Student: How does a small protein grip a site that mixes an exposed strand edge, hydrophobic side chains and charged groups? That is the problem posed by this nickel-binding periplasmic protein from Herbaspirillum.
The target sequence is MKISRRSVLGSLLLSAVFGPGLAMADTPVQKQTDTLIYLHAVEPASLFQWWTQATYPKREILDSLVYLDENSKLHPWLAKSWSQKGTVWTFKLRDDVTFIDGSRLDAATVAKNFDFWKKLTTSVPDSYFKDAKVVDQYTVEFHTTHPQPYLADMLSSALFGINSGPSLDRDLKELGEKPIGSGPFYLKEWKHGEEIVFERNDN
The starting binder, a 79-residue minibinder and our first reference, is GFSMEEVLESSRKRSRQILKDMGVSEETIELVENANSLEELADIAIKHRVSIILELGGILRIFFIKNEKDAEKFIKKYQ

Folding the sequences together gives this model.
Amino acid sequence: MKISRRSVLGSLLLSAVFGPGLAMADTPVQKQTDTLIYLHAVEPASLFQWWTQATYPKREILDSLVYLDENSKLHPWLAKSWSQKGTVWTFKLRDDVTFIDGSRLDAATVAKNFDFWKKLTTSVPDSYFKDAKVVDQYTVEFHTTHPQPYLADMLSSALFGINSGPSLDRDLKELGEKPIGSGPFYLKEWKHGEEIVFERNDN
Amino acid sequence: GFSMEEVLESSRKRSRQILKDMGVSEETIELVENANSLEELADIAIKHRVSIILELGGILRIFFIKNEKDAEKFIKKYQ
């Protein structure tokens, strides 16, 4: 099986950070040494980002802090830059991002997303998500218990897409019916059993 | 609106990356890319349990086609 180097890093990040989540009930057959795990493209039960069987294009709706390209290189996205010093990761955010609901991206929004994620999973130890600190309007720190040199790689996952601050005040069912992000598209209509329609965000 | 050729080309351009992100096999993605009719595309969607993905006029649509009835609706929309 050809997953050695990439699988170790990618699988560890996904498995270690997000074990069975809120939407894990229908996960395909789990891996054994010789068992193939195969996921089909089916209609998701929810558009909530942590539904592991939700195979919709999360990256069209939600932007992440950083982007990991096909060559495993990290690029700025919602964060302009980032650095690590020991157990403290500092992210400098863009100041020109508006979510489709009119709210703005800022450090408080990012911190609220991390608090939300930390509540939703028991698979992410405090060593990855000890806390998030707002330093100023566009600077957020993530604190870990031990140095985590791959935290930014982990945050590039679509599972860590940033929701608008107001949207996180809704319950999970409402959030799963209409995620609100800053990506190139937004949900226009979901005709359950038939189609999902996204409209390009021209702003 | 849109011609059959525009619909098929839209499906080809948008399907690869989205279907990869949705966990669809490379083999099935190639079937979608090589479809030459709406009927063939709908048949692939049913047999391989894959969504049909189009971006036309700034609107991204994902169709769930599970059976012949769904296929008829899809085909009529773009015939």
């Amino acid at each position: 099986m050809k997953i050695s180097r990439r699988s170790v890093l990618g699988s560890l990040l996904l498995s270690a950070v997000f074990g069975p989540g809120l939407a894990m009930a229908d996960t395909p057959v789990q891996k054994q040494t010789d068992t193939l795990i195969y996921l089909h493209a089916v209609e998701p039960a929810s558009l909530f980002q942590w539904w592991t069987q939700a195979t919709y294009p999360k990256r069209e709706i939600l932007d992440s802090l950083v982007y990991l390209d096909e060559n495993s290189k990290l690029h700025p996205w919602l964060a302009k830059s980032w650095s690590q010093k020991g157990t403290v990761w500092t992210f400098k955010l863009r100041d020109d991002v508006t979510f489709i609901d009119g709210s703005r991206l800022d450090a408080a929004t990012v911190a609220k997303n991390f608090d939300f994620w930390k509540k939703l999973t028991t698979s992410v130890p405090d060593s990855y998500f000890k806390d998030a600190k707002v330093v100023d309007q566009y600077t957020v720190e993530f604190h870990t218990t031990h140095p985590q040199p791959y935290l930014a790689d982990m945050l590039s996952s679509a599972l860590f897409g940033i929701n608008s601050g107001p949207s996180l005040d809704r319950d999970l069912k409402e959030l799963g019916e209409k995620p609100i992000g800053s990506g190139p598209f937004y949900l226009k209509e979901w005709k359950h059993g038939e189609e999902i329609v996204f409209e390009r965000n021209d702003n | 609106g849109f011609s059959m050729e525009e619909v098929l080309e839209s499906s080809r351009k948008r399907s690869r990356q989205i279907l990869k992100d949705m966990g669809v096999s490379e083999e099935t993605i190639e079937l979608v890319e090589n479809a030459n009719s709406l009927e063939e595309l709908a048949d692939i969607a049913i047999k391989h349990r894959v969504s049909i993905i189009l971006e036309l006029g700034g609107i991204l649509r994902i169709f769930f086609i599970k059976n012949e009835k769904d296929a008829e609706k899809f085909i009529k929309k773009y015939q």

Tutor: The binder's second strand pairs with the target's backbone along E194, I196 and F198, while its first helix lies against the target's P57 and E60. All structures and binding changes here are computed, not measured.

Student: Explain what V24Q does to binding. The binder's V24 sits in a loop with no lasting target contact.

Tutor: Predicted binding is about unchanged, so the reference stays. The binder shifts and Q24 grazes the target's H40, probably too lightly to matter.

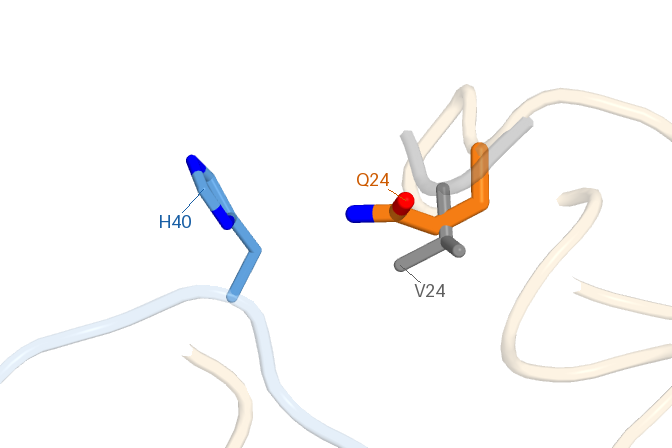
V24Q near the target's H40, with the old side chain gray, the new one orange and target residues blue. The close-ups each come from a single predicted structure, whose polar contacts are dashed; some don't hold up in repeat predictions, and the text doesn't count them.

Student: M22, in the binder's first helix, rests against the target's A41 and T55. If the reference acquires M22E, which way does binding move?

Tutor: Probably nowhere; the prediction is about flat and M22 stays. In a shifted pose, E22 hydrogen-bonds to the target's T55, which may just repay the lost packing.

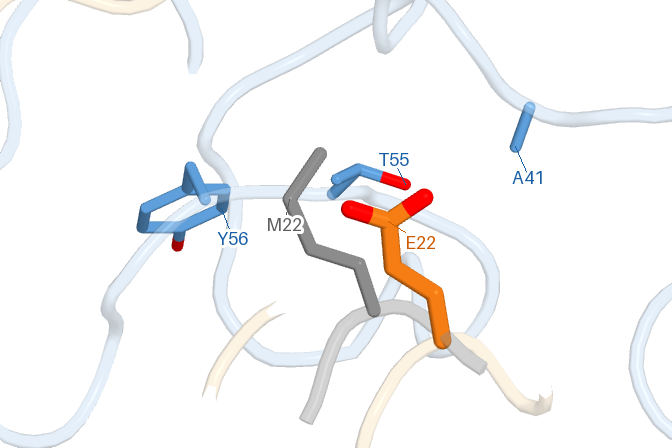
M22E with the target's A41, T55 and Y56.

Student: I'm worried Q17M+R49V+R61Q might wreck binding. The binder's helical Q17 has no steady partner, loop residue R49 skims the target's H40 to V42, and strand residue R61 forms a salt bridge with the target's E195 and touches V197. Should I be?

Tutor: Yes, binding is predicted to worsen, and the variant is dropped. No reliable pose emerges. Glutamine cannot keep the charge pairing with E195, a plausible cost, but the other replacements may contribute.

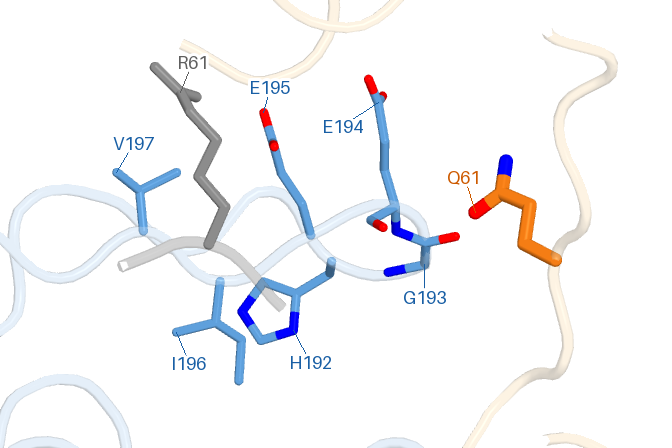
R61Q laid onto the earlier pose, beside the target's strand around E195 and V197.

Student: Explain the effect of R49F+L60F+I62K. Besides R49, this alters two binder strand residues: L60, lying on the target's F185 and F198, and I62, lying on its P57.

Tutor: It impairs predicted binding and is discarded. Again the pose is uncertain. Lysine would bring charge into a hydrophobic patch and phenylalanine might crowd it, though neither is tested alone.

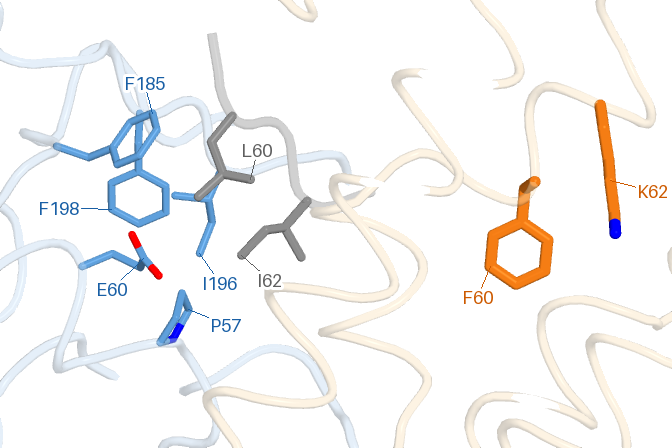
L60F and I62K laid onto the earlier pose, with the target's P57, F185 and F198.

Student: Suppose the reference acquires E68K+Y78F. Both positions are in the binder's fourth helix, without steady target contacts. Where does binding go?

Tutor: Upward, the prediction says, and this becomes the reference. Neither new residue engages the target, but the pose shifts. The binder's L60 now also meets the target's E60, its I62 reaches F198, and its K77 forms a salt bridge with E194. The effect looks indirect and cannot be assigned to either replacement.

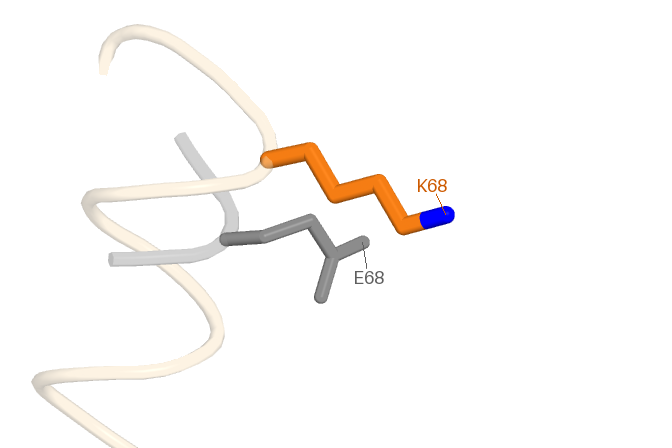
E68K, with no target residue close enough to be drawn.

Student: Should I worry about G23D+V24A? In this reference, the binder's loop residue G23 has no steady contact, while V24 leans on the target's H40.

Tutor: Yes, modelled binding falls, so we keep the reference. The binder sits differently, and neither new residue holds the target. Alanine gives up the H40 contact, and losing glycine may restrict the turn after the helix.

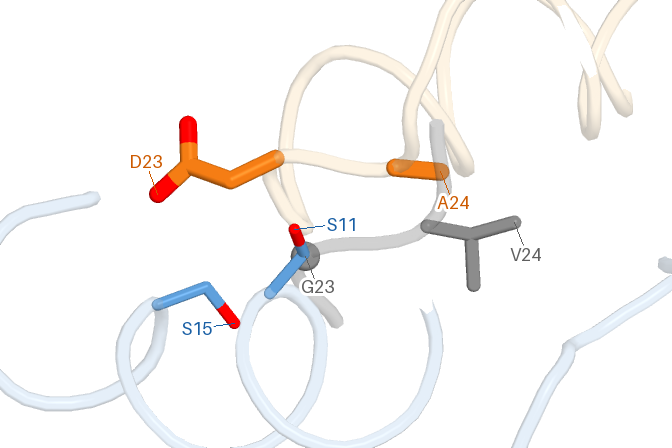
G23D and V24A in the variant's pose, with the target's S11 and S15.

Student: Explain what F63L does. The binder's F63, on the pairing strand, lies against the target's E195.

Tutor: It enhances predicted binding and is carried forward. L63 still lies against E195, the pose shifts, and the binder's K77 loses its bridge to E194. Perhaps a smaller side chain lets the strands settle together, but the contacts do not really explain the gain.

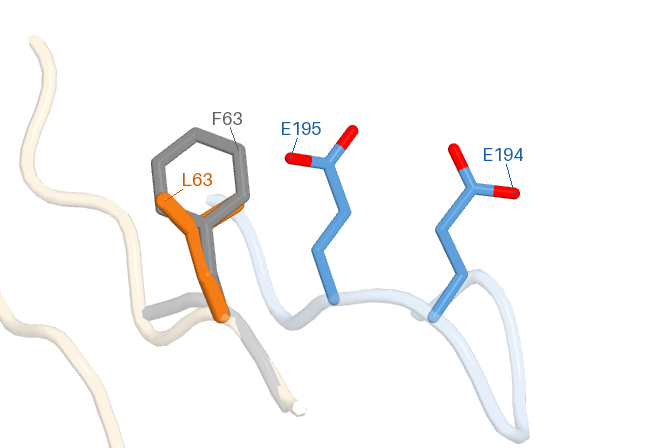
F63L with the target's E194 and E195.

Student: Which way would I18K+R49K+R61H move binding? The binder's helical I18 covers the target's P57, R49 now touches the target's L39, and R61 pairs with its E195.

Tutor: Downward, by the prediction, and it is set aside. The pose is different: K18 has no steady contact, K49 makes a backbone hydrogen bond with the target's A41, and H61 hydrogen-bonds to E195. These bonds may be poor substitutes for the lost hydrophobic cover and salt bridge.

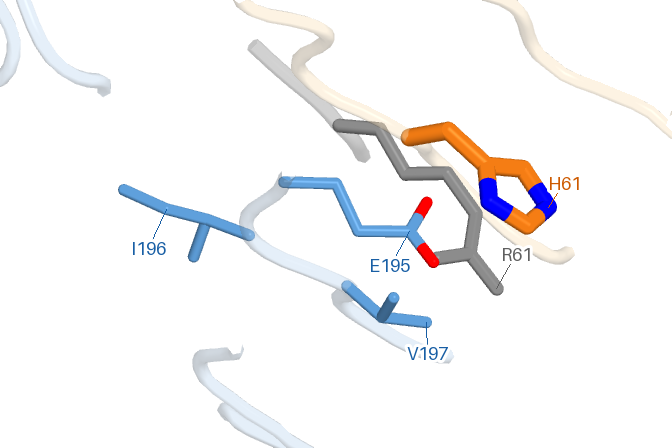
R61H with the target's E195, I196 and V197.

Student: I'm uneasy about I18H+L60V+F64T. The binder's I18 covers the target's P57, and L60 meets its E60, F185 and F198. F64, on the pairing strand, nestles among the target's V42, E43 and G193 to I196. Is that unease justified?

Tutor: Yes, binding is expected to weaken, and the reference stands. With the pose shifted, H18 moves to the target's A41, and V60 trades the target's E60 for Y56. T64 keeps the backbone pairing and hydrogen-bonds to E43, but no longer reaches V42 or I196. Smaller side chains probably fill the site less well, despite new packing elsewhere on the target's L39 and A41.

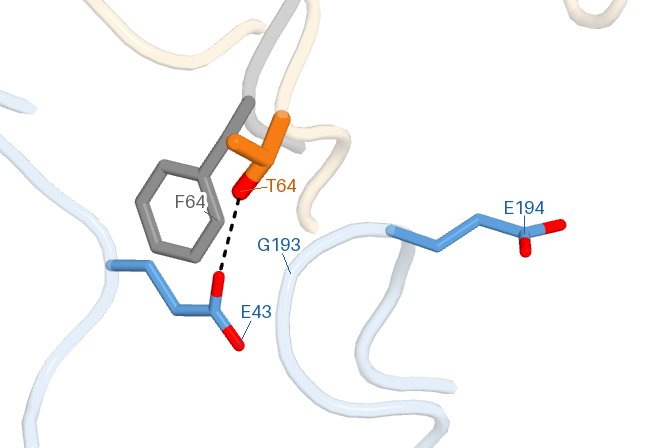
F64T with the target's E43, G193 and E194.

Student: Explain the effect of I62T+F64L. The binder's I62 now touches the target's Y56, P57 and F198, and I62 and F64 pair through their backbones with the target's I196 and E194.

Tutor: It severely impairs predicted binding and is rejected. The binder shifts, and neither position keeps a steady contact, even through its backbone. A polar threonine and the loss of the ring together may leave too little hydrophobic surface to seat the strand.

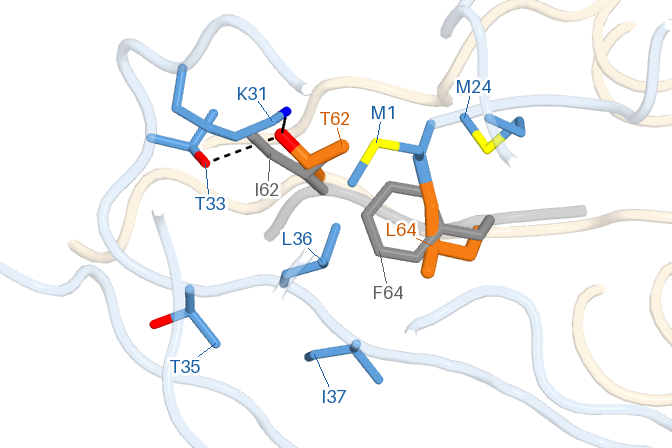
F64L and I62T in the variant's pose, with target residues including M24, L36 and I37.

Student: Imagine the reference with E55Q+F64Y. The binder's E55, on its first strand, touches the target's F185 and forms a salt bridge with R200, while F64 fills its niche by the target's E43 and I196. Which direction?

Tutor: Most likely down, and the reference is retained. In a shifted pose, Q55 touches the target's L36 instead, Y64 stays near E43 and I196, and the binder's I62 leaves P57. New contacts with the target's Y38 and L39 apparently do not compensate. The lost charge pair and the added hydroxyl are both suspects.

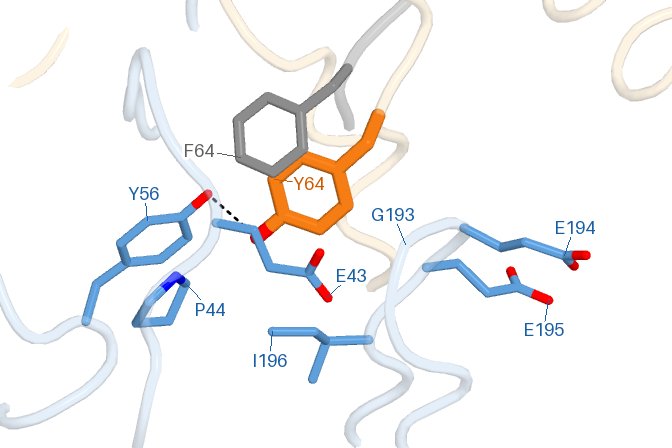
F64Y with target residues including E43, P44 and I196.

Student: Could S51P+L54I+I62V wreck binding? The binder's loop residue S51 brushes the target's V42, first-strand L54 has no steady contact, and I62 sits on the target's Y56, P57 and F198.

Tutor: No, it is predicted to enhance binding, and it becomes the reference. P51 rests properly on V42, I54 remains away from the target, and V62 keeps P57 and the backbone bond to I196. As the pose shifts, the binder's I59 gains the target's E199. Proline may stiffen the loop, and beta-branched residues suit strands, but the credit belongs to the set.

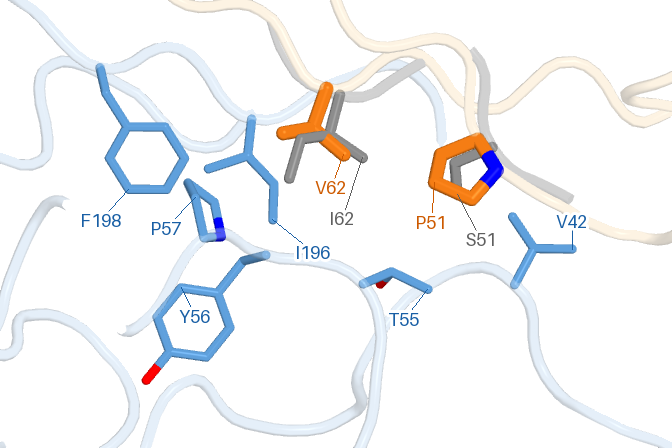
I62V and S51P with target residues including V42, P57 and I196.

Student: Explain what R49Y+E55Q+G58F does. The binder's R49 skims the target's H40 and V42, E55 pairs with the target's R200, and loop residue G58 bonds to that arginine's backbone.

Tutor: Predicted binding drops steeply, so none is kept. The pose shifts, Y49 hydrogen-bonds to the target's Y38, and F58 lies on R200 with the backbone bond intact. Q55 still touches the target's F185 but lacks the salt bridge. That loss, or strain from replacing glycine in a turn, could outweigh the added contacts.

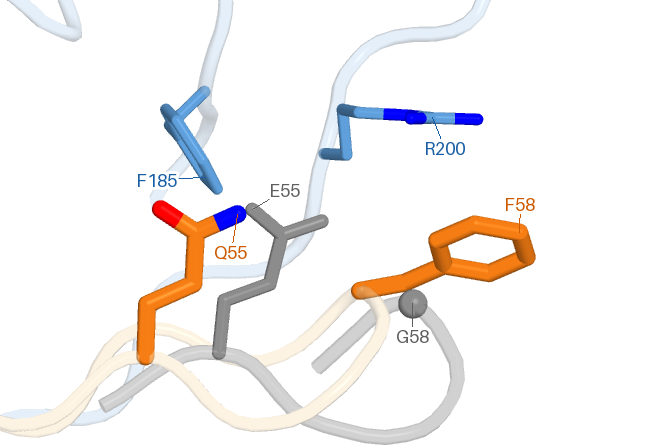
G58F and E55Q with the target's F185 and R200.

Student: If the reference acquires L63Y+F64Y, where does binding head? The binder's L63 lies on the target's E195, and F64 sits between the target's V42 to P44 loop and its strand.

Tutor: Downward in the model, so both originals stay. Y63 still meets E195, and Y64 adds a hydrogen bond to the backbone of the target's T55. The binder's P51 loses V42, although contacts appear elsewhere, including K77's bridge to the target's E194. A ring at 63 may be unhelpful, as F63L suggests, and the hydroxyl at 64 may disturb the fit.

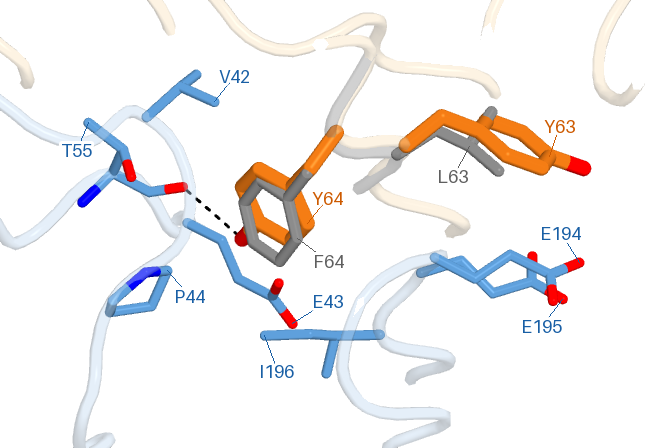
F64Y and L63Y with target residues including V42, T55 and E195.

Student: Should R49E+V62A worry me? The binder's R49 only grazes the target's H40 and V42, while V62 covers its P57.

Tutor: Yes, binding is predicted to worsen greatly, and the variant is dropped. E49 remains marginal, near the target's A41 and V42. A62 keeps its backbone bond but no longer reaches P57. Alanine probably leaves a gap, though the charge reversal at 49 could also matter.

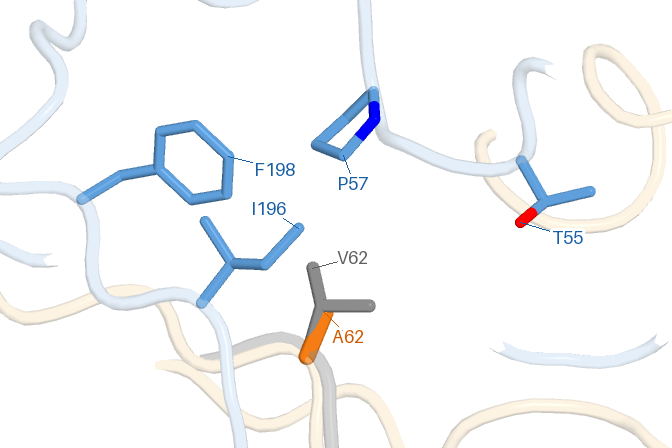
V62A with the target's T55, P57, I196 and F198.

Student: Explain the effect of P51M+F64Y. The binder's P51 and F64 both touch the target's V42, and F64 also lies along its E194 to I196.

Tutor: It sharply impairs computed binding, leaving the reference in place. The binder shifts, and M51 moves to the target's A41 and T55. Y64 again bonds to the T55 backbone, but its side chain leaves E194 and E195. Losing proline's rigidity may compound a poorly fitting tyrosine.

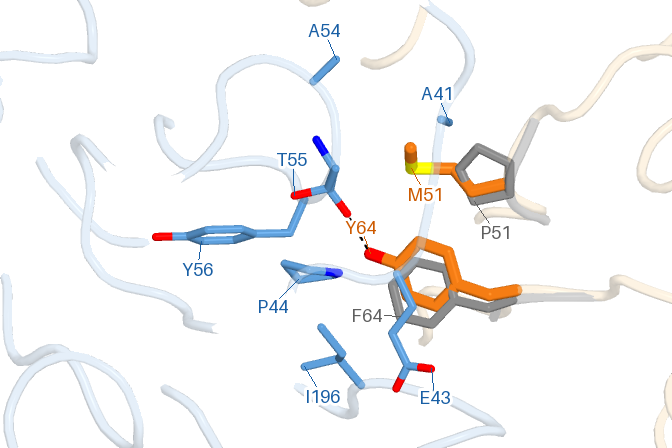
F64Y and P51M with target residues including A41, T55 and I196.

Student: And with R61Y, which way would binding move? The binder's R61 forms the salt bridge to the target's E195.

Tutor: Down, according to the prediction, so R61 stays. Y61 makes only glancing contact with the target's E195, I196 and V197. This lone replacement suggests that the charge pair matters, consistent with the variants containing glutamine or histidine here.

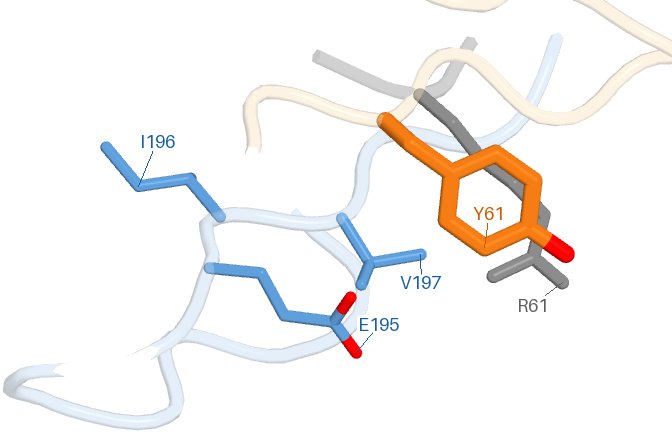
R61Y with the target's E195, I196 and V197.

Student: Which design is best overall, and what does this target want?

Tutor: The best carries S51P+L54I+I62V+F63L+E68K+Y78F. It is predicted to bind far better than the start, with a confidently modelled interface.
Its sequence is GFSMEEVLESSRKRSRQILKDMGVSEETIELVENANSLEELADIAIKHRVPIIIELGGILRVLFIKNKKDAEKFIKKFQ

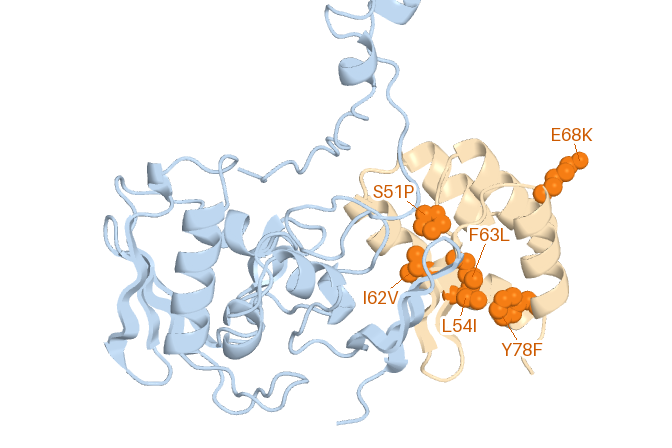
The final complex, with the target pale blue, the binder pale orange and side chains that differ from the start as orange spheres.

Tutor: The predictions favor a binder strand paired with the target's edge from E194 to R200, backed by well-fitted hydrophobic side chains. That means leucine at binder position 60 over the target's F185 and F198, valine or isoleucine at 62 over P57, and phenylalanine at 64 between the V42 loop and I196. The binder's I18 also covers P57, its P51 meets V42, and leucine is preferred to phenylalanine at 63.

Around this core, the favored design pairs charges: the binder's R61 with the target's E195, E55 with R200, R14 with E60, and D21 with R59. Only R61 is probed alone.

The predictions discourage uncharged residues at binder positions 55 and 61, polar or tiny ones at 62, polar ones at 18, replacing the loop glycines, and tyrosine or smaller side chains at 64. Most of those warnings come from combined replacements, so they are tentative, but extra hydrogen bonds repeatedly fail to rescue predicted binding when packing or charge pairing is lost.